# Editing a nanobody against an actinomycete methyltransferase

The target is a methyltransferase family protein from Actinomycetes, possibly a single domain of it. The nanobody sits on a site made mostly of loops, with a few helix and strand residues alongside.

Target sequence: MQPAHAEAGAIRGRVLDAGCGTGEHTLMAAGLGLDATGIDLASRALRTAEDKARVRGRTARFLRYDARELATFSEQFDTALDCGLFHVLGGEVRTAYVAGLRTVLRSGRRCFLLCISDRERGDWGTVHRASRSDVEAAFSDGWRIDSVEPSAIHLIGDPGHVEAWLVALTRT

Starting nanobody: EVQLVESGGGLVQAGGSLGLSCSASGLTFSSYVMGWYRQAPGKQREFVARIGPSGGASYADTVKGRFTISRDNAKNTVYLQMNSLKPEDTAVYYCSSFVLFGVNYWGQGTLVTVSS

Backbone model:
């Protein structure tokens, strides 16, 4: 599943897909000819992502890396993507992650984020549903919030969806 | 290695009942959303029911009131009780599991045939 903003040419340059899972968004960026890196802790998901890259004939880098440690990551990126990582983090861990995202993007570079909304009532496990104001608070330091739009996480093979926020951010 | 193994399929007369089960291994079952999907010959796979880690269930409109999904986290098993079966319920039924933005796992399927 891709955020609508990701398809409009807003994703540029070197792309970091934080919490990339099986790599759909990383591979989407690679398919656009961009230098894409996906990071995740789940070795099974990364193996699937590497298999998908091979089958699709796409070049992308997949690393087993803890996004909570991004402040120590030695590389810089032009675009960051977060599809479902932010909503599994809370408290000080989330704060550290957001600070780390800031460190891997230069001023003026953008992050696009998709997270479960406080409007969602379904049983999806342990996730932190965010209100609009929760998003604003989380990105209050070092970021400009460009938009927070109602969106959906669509389920494969299932007419249901998960209420979400699609957030566009600029590192200041 | 994650494995999902369905059982309980078979031939049943219209109006009858049949219970399916799906045993899961190789994952932390209590953390996953579990579901049942079905595929009739020549049709696309369609959603039947799903149940979250806390027991919250959702159903396709075509099965509401007739089918009940449940789970037993101690046994790593999800169930689908199918009542008032109709010939149009004939399909291969697949067990699935996922977390949001995670890998989806699928079983091999079990055939349910409802005769008129």
């Amino acid at each position: 599943m891709q955020p609508a903003h990701a398809e409009a040419g807003a994703i540029r340059g070197r792309v970091l897909d934080a919490g990339c899972g099986t790599g759909e968004h990383t591979l989407m960026a690679a398919g656009l000819g961009l230098d894409a890196t996906g990071i995740d802790l789940a070795s099974r998901a990364l193996r699937t992502a590497e298999d998908k890259a091979r089958v699709r004939g796409r070049t992308a880098r997949f690393l087993r890396y803890d996004a909570r440690e991004l402040a120590t990551f030695s590389e810089q990126f032009d675009t960051a993507l977060d599809c479902g990582l932010f909503h599994v983090l809370g408290g000080e861990v989330r704060t550290a992650y957001v600070a780390g995202l800031r460190t891997v993007l230069r001023s003026g570079r953008r992050c696009f984020l998709l997270c479960i909304s406080d409007r969602e009532r379904g049983d999806w496990g342990t996730v932190h549903r965010a209100s609009r104001s929760d998003v604003e608070a989380a990105f209050s330091d070092g970021w400009r919030i460009d938009s927070v739009e109602p969106s959906a996480i669509h389920l494969i093979g299932d007419p249901g969806h998960v209420e979400a926020w699609l957030v566009a951010l600029t590192r200041t | 290695e994650v494995q999902l193994v369905e059982s309980g399929g078979g031939l049943v007369q219209a109006g009858g009942s049949l219970g399916l089960s799906c045993s899961a291994s190789g994952l932390t079952f209590s953390s996953y959303v579990m579901g049942w999907y079905r595929q009739a010959p020549g049709k696309q796979r369609e959603f039947v029911a799903r149940i979250g880690p806390s027991g919250g269930a959702s159903y396709a409109d075509t099965v509401k009131g007739r089918f009940t999904i449940s789970r037993d986290n101690a046994k790593n098993t999800v169930y689908l009780q199918m009542n008032s079966l109709k010939p149009e319920d004939t399909a291969v039924y697949y067990c699935s599991s996922f977390v949001l933005f995670g890998v989806n796992y699928w079983g091999q399927g079990t055939l349910v045939t409802v005769s008129s």

Numbering runs sequentially along each chain and follows no antibody scheme. Every structure and every shift in binding described here comes from computation, with nothing measured.

In the starting model, the binder's V33, R50, F98 and L100 gather around target W124, and R50 also forms a salt bridge with target D158. CDR2 residues 54 to 56 make backbone hydrogen bonds to target D123. In CDR3, F101 occupies a pocket formed by target C83, G84, H87, L114 and I153. Each step edits the current lead, initially this nanobody.

## Step 1

R50V with F101Q ranks far lower than the start. The model cannot place the variant reliably, so its contacts are unknown. Valine cannot form the salt bridge to target D158, and glutamine offers a polar amide to a largely nonpolar pocket. Either could account for the drop.

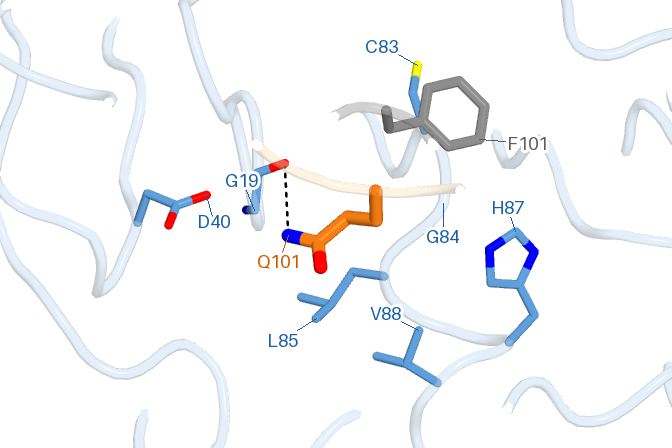
F101Q with target G19, D40, C83, G84, L85, H87 and V88, showing the old side chain in gray, the new in orange and the target in blue. Only one of the repeated predictions is pictured each time, with dashes for its possible hydrogen bonds; the description keeps to bonds found in a majority of the models.

## Step 2

R50P and G55M together underperform badly in silico, and no dependable complex emerges. Proline removes the charge facing target D158 and may distort the strand leading into CDR2. Methionine may restrict the glycine turn that hydrogen-bonds to target D123.

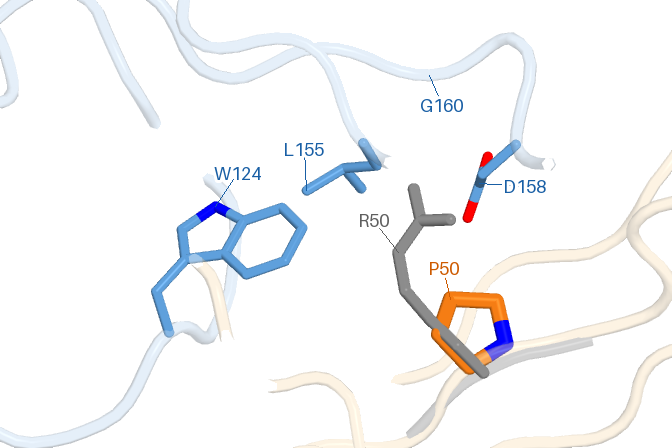
R50P laid onto the lead's pose, with target W124, L155, D158 and G160.

## Step 3

The combination of R50V, P53A and F101D is far inferior by the score. Its placement is uncertain, but burying aspartate where phenylalanine sat would probably be costly. The arginine is gone again, as is the proline ring that rested against target D123 and G125.

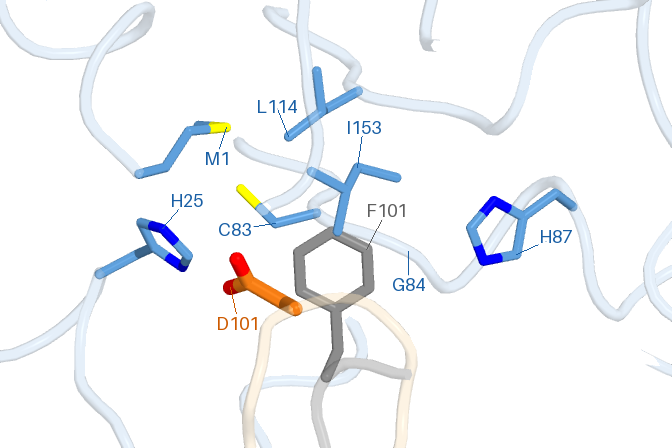
F101D with target C83, G84, H87, L114 and I153.

## Step 4

V33R, R50Y and L100I are expected to hurt greatly as a set, and they leave the binding mode unresolved. All three original residues touch target W124, so the packing around that indole is probably disturbed. An arginine at binder position 33 does not rescue this combination.

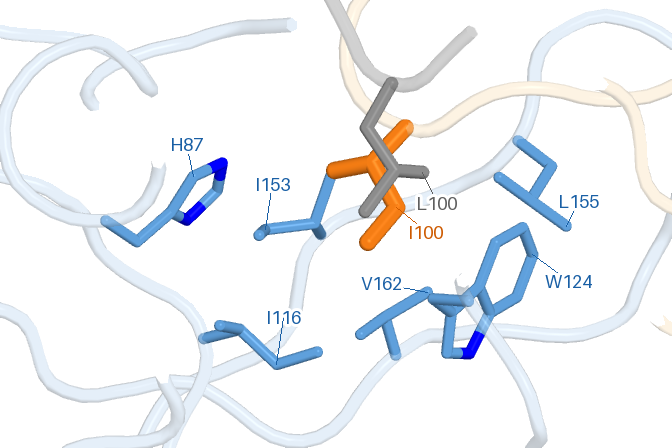
L100I among target H87, I116, W124, I153, L155 and V162.

## Step 5

With G26Q and R50I, the design ranks far lower and finds no convincing position. Binder G26 only grazes target R44, whereas R50 engages both target W124 and D158. That makes R50I the likelier cause, although the pair does not separate the two edits.

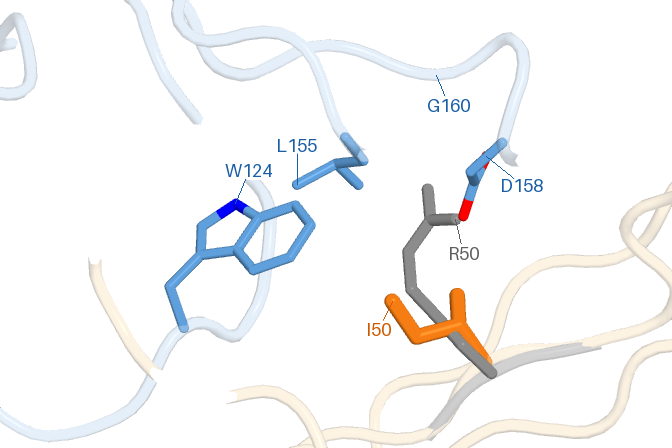
R50I overlaid on the lead's pose, beside target W124, L155, D158 and G160.

## Step 6

G52Y, S54D and Y105I underperform by a wide margin in silico. The complex is poorly defined even though R50 remains. Binder G52 lies just within reach of target D123, where a tyrosine may not fit, and aspartate at 54 could repel that same acid. Binder Y105 had only a glancing contact with target R44.

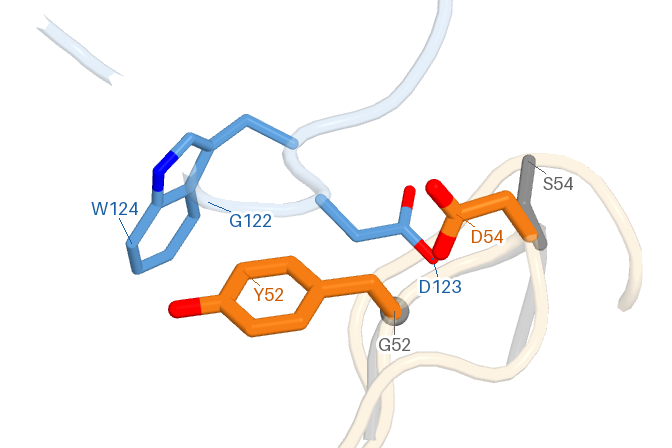
G52Y and S54D laid onto the lead's pose, with target G122, D123 and W124.

## Step 7

The variant carrying G52I, S54W and L100V is also far inferior by the score, with no trustworthy placement. A second bulky replacement for G52 suggests that this turn has little room, though the other edits cloud the inference. Valine at 100 also shortens a side chain that reached target W124 and V162.

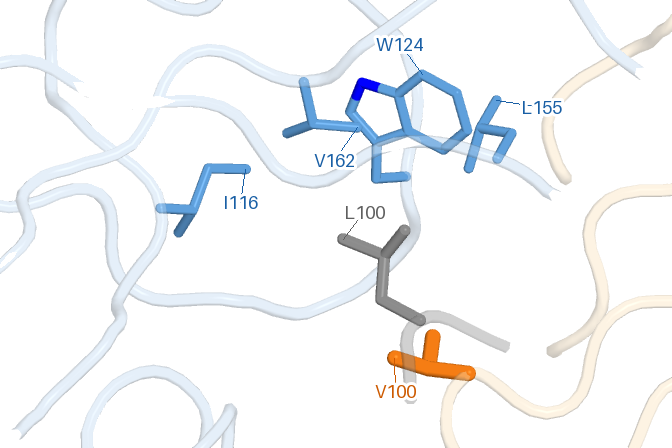
L100V superposed on the lead's pose, with target I116, W124, L155 and V162.

## Step 8

R50L plus P53Y ranks far below the current lead, and the model cannot settle on an interface. Leucine keeps some of arginine's hydrocarbon but offers target D158 no charge. Tyrosine may be too large for the proline's place against target D123 and G125.

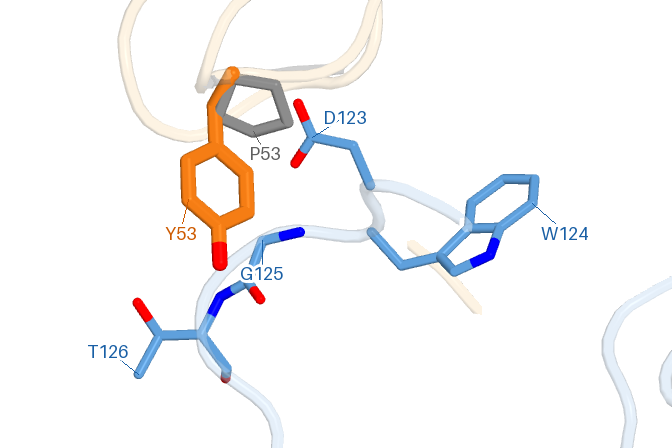
P53Y laid onto the lead's pose, alongside target D123, W124, G125 and T126.

## Step 9

Pairing R50I with G55R is expected to hurt severely. Although arginine at 55 could in principle pair with target D123, there is no reliable structure to support that. A positive charge elsewhere in CDR2 does not appear to stand in for R50.

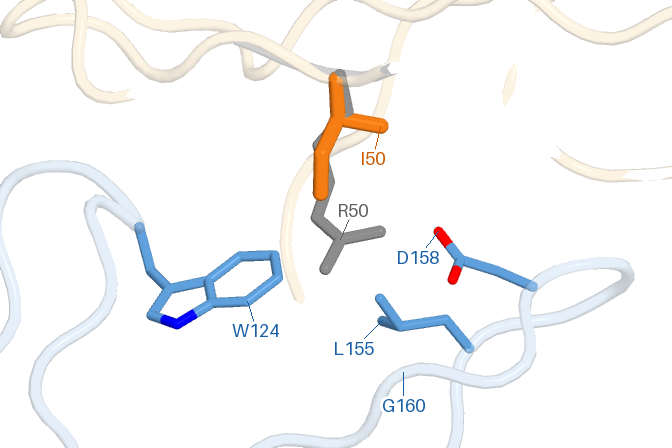
R50I placed on the lead's pose, with target W124, L155, D158 and G160.

## Step 10

V33Y, R50H and F101A underperform heavily in silico, again without a credible complex. Alanine would leave the pocket mostly empty, histidine is shorter than arginine and usually neutral, and tyrosine may crowd target W124. The starting nanobody is still the current lead.

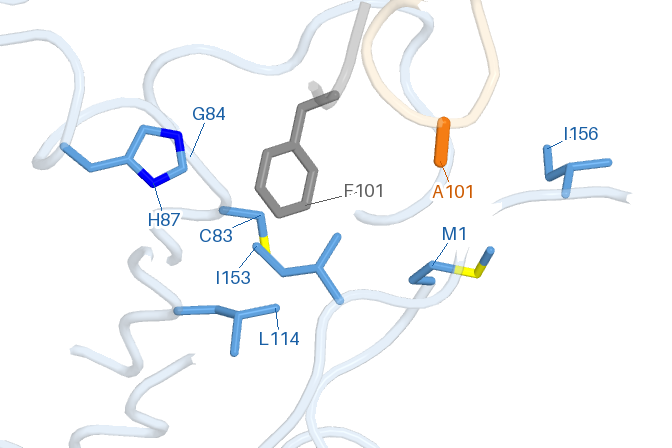
F101A overlaid on the lead's pose, near target C83, G84, H87, L114 and I153.

## Step 11

S31N with F101L ranks higher and becomes the current lead. L101 touches the same target residues as the phenylalanine did: C83, G84, H87, L114 and I153. N31 brushes target T126, where serine had no consistent contact.

The interface also changes elsewhere. Binder L100 gains a backbone hydrogen bond to target H87 and packs against target I116, while binder Y37 gains a hydrogen bond to the backbone of target I156. Leucine may keep the pocket filled while letting its neighbors settle more closely, but the credit belongs to the pair, and both edits carry forward.

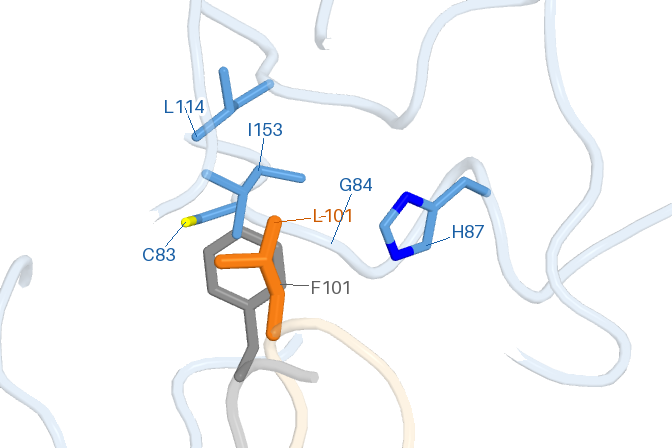
F101L with target C83, G84, H87, L114 and I153.

## Step 12

Adding P53D, F98H and L101M gives a design far inferior by the score, whose position on the target is uncertain. Histidine puts a smaller, more polar ring where F98 met target W124 and L155. Aspartate replaces the proline touching target G125 and brings negative charge near target D123. Methionine is still hydrophobic, and its own effect cannot be read from this trio.

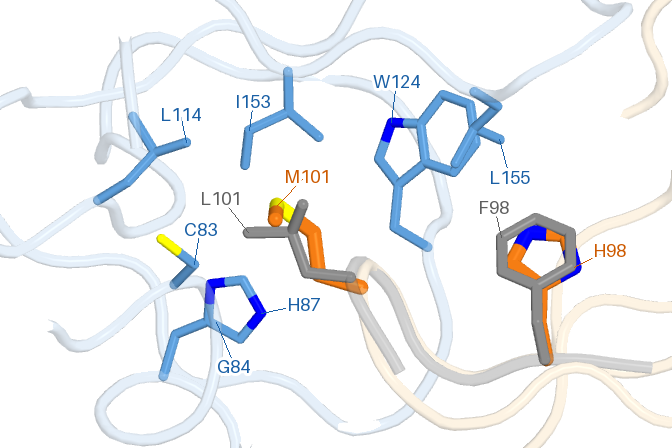
L101M and F98H with target C83, G84, H87, L114, W124, I153 and L155.

## Step 13

R50F and P53K rank far lower than the current lead and yield no reliable arrangement. Phenylalanine could plausibly lie against target W124, but it cannot form a salt bridge with target D158. Lysine at 53 gives up the proline's rigidity, which may help shape CDR2.

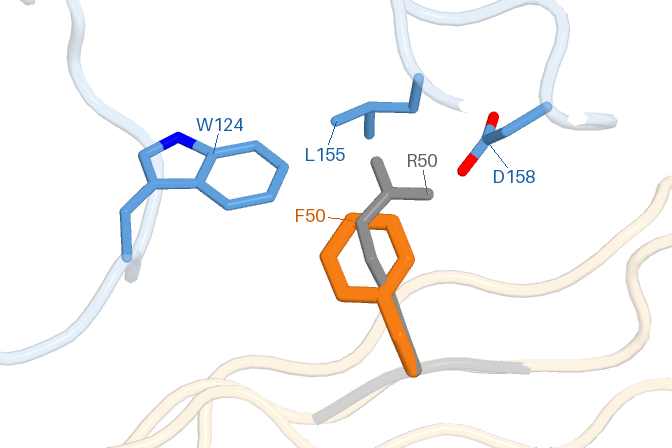
R50F laid onto the lead's pose, with target W124, L155 and D158.

## Step 14

S54F, P103 in place of valine (V103P) and N104V together outperform the current lead in silico, and all three are kept. F54 retains the backbone hydrogen bond to target D123 and adds packing against target D123, G125 and T126. Binder position 103, which contacted target G21 after step 11, now rests its proline on target T22.

V104 packs against target I156, which asparagine only skimmed, and binder Y37 now packs there too. Broader nonpolar contact around an intact center is a reasonable explanation, and proline may stiffen CDR3, but no single edit is isolated.

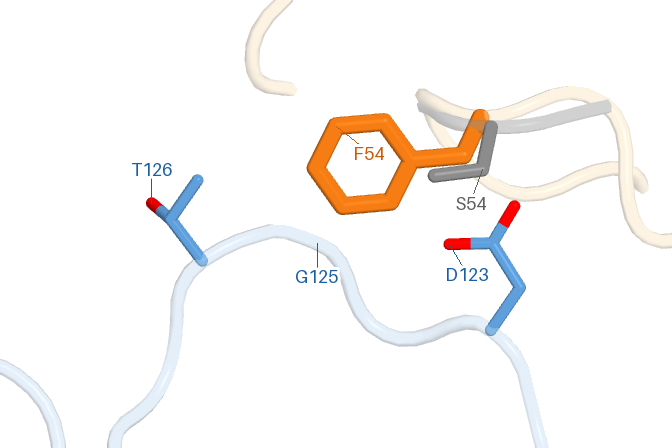
S54F beside target D123, G125 and T126.

## Step 15

F98M, L101T and V104L are expected to hurt substantially, so the current lead stands. M98 loses the contacts with target W124 and L155, T101 only grazes target C83 and L155, and L104 no longer holds target I156. Binder Y37 also loses its hydrogen bond and packing with that isoleucine, and P103 leaves target T22. Such widespread losses suggest that CDR3 loosens as a whole, perhaps because a small polar threonine anchors it poorly or methionine cannot replace the flat ring.

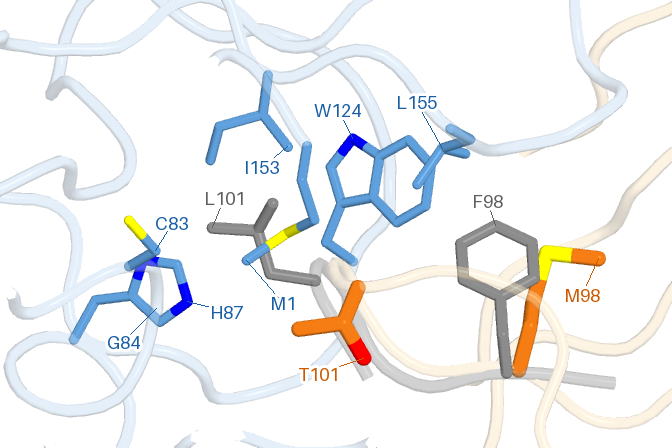
L101T and F98M with target C83, G84, H87, W124, I153 and L155.

## The resulting design

The best design comes from step 14 and carries S31N, S54F, F101L, V103P and N104V. It ranks far higher than the start, and its interface is predicted with moderate confidence.

Final nanobody: EVQLVESGGGLVQAGGSLGLSCSASGLTFSNYVMGWYRQAPGKQREFVARIGPFGGASYADTVKGRFTISRDNAKNTVYLQMNSLKPEDTAVYYCSSFVLLGPVYWGQGTLVTVSS

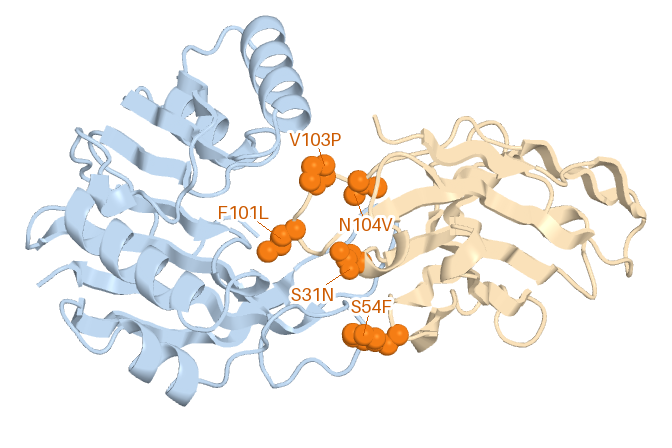
The whole final complex, with the target pale blue, the binder pale orange and side chains that differ from the start as orange spheres.

## What this target wants from a binder

The predictions favor a binder that surrounds target W124 with V33, F98 and L100, together with an arginine at 50 that also reaches target D158. Every variant lacking R50 ranks far lower, though each carries other edits too. At binder position 101 they favor a substantial hydrophobic side chain, with leucine in the best design, while combinations containing glutamine, aspartate, alanine, threonine or even methionine fare poorly.

Along the target loop from D123 to T126, the preferred CDR2 keeps G52, P53, G55 and G56, preserves its backbone hydrogen bonds and presents phenylalanine at 54. Bulk there is no guarantee, since the variant containing tryptophan ranks far lower. At the edges, the models favor binder Y37 and V104 against target I156, and P103 against target T22. They argue against removing the charge at 50, crowding the CDR2 glycines, placing acids near target D123, or making positions 98 and 101 polar.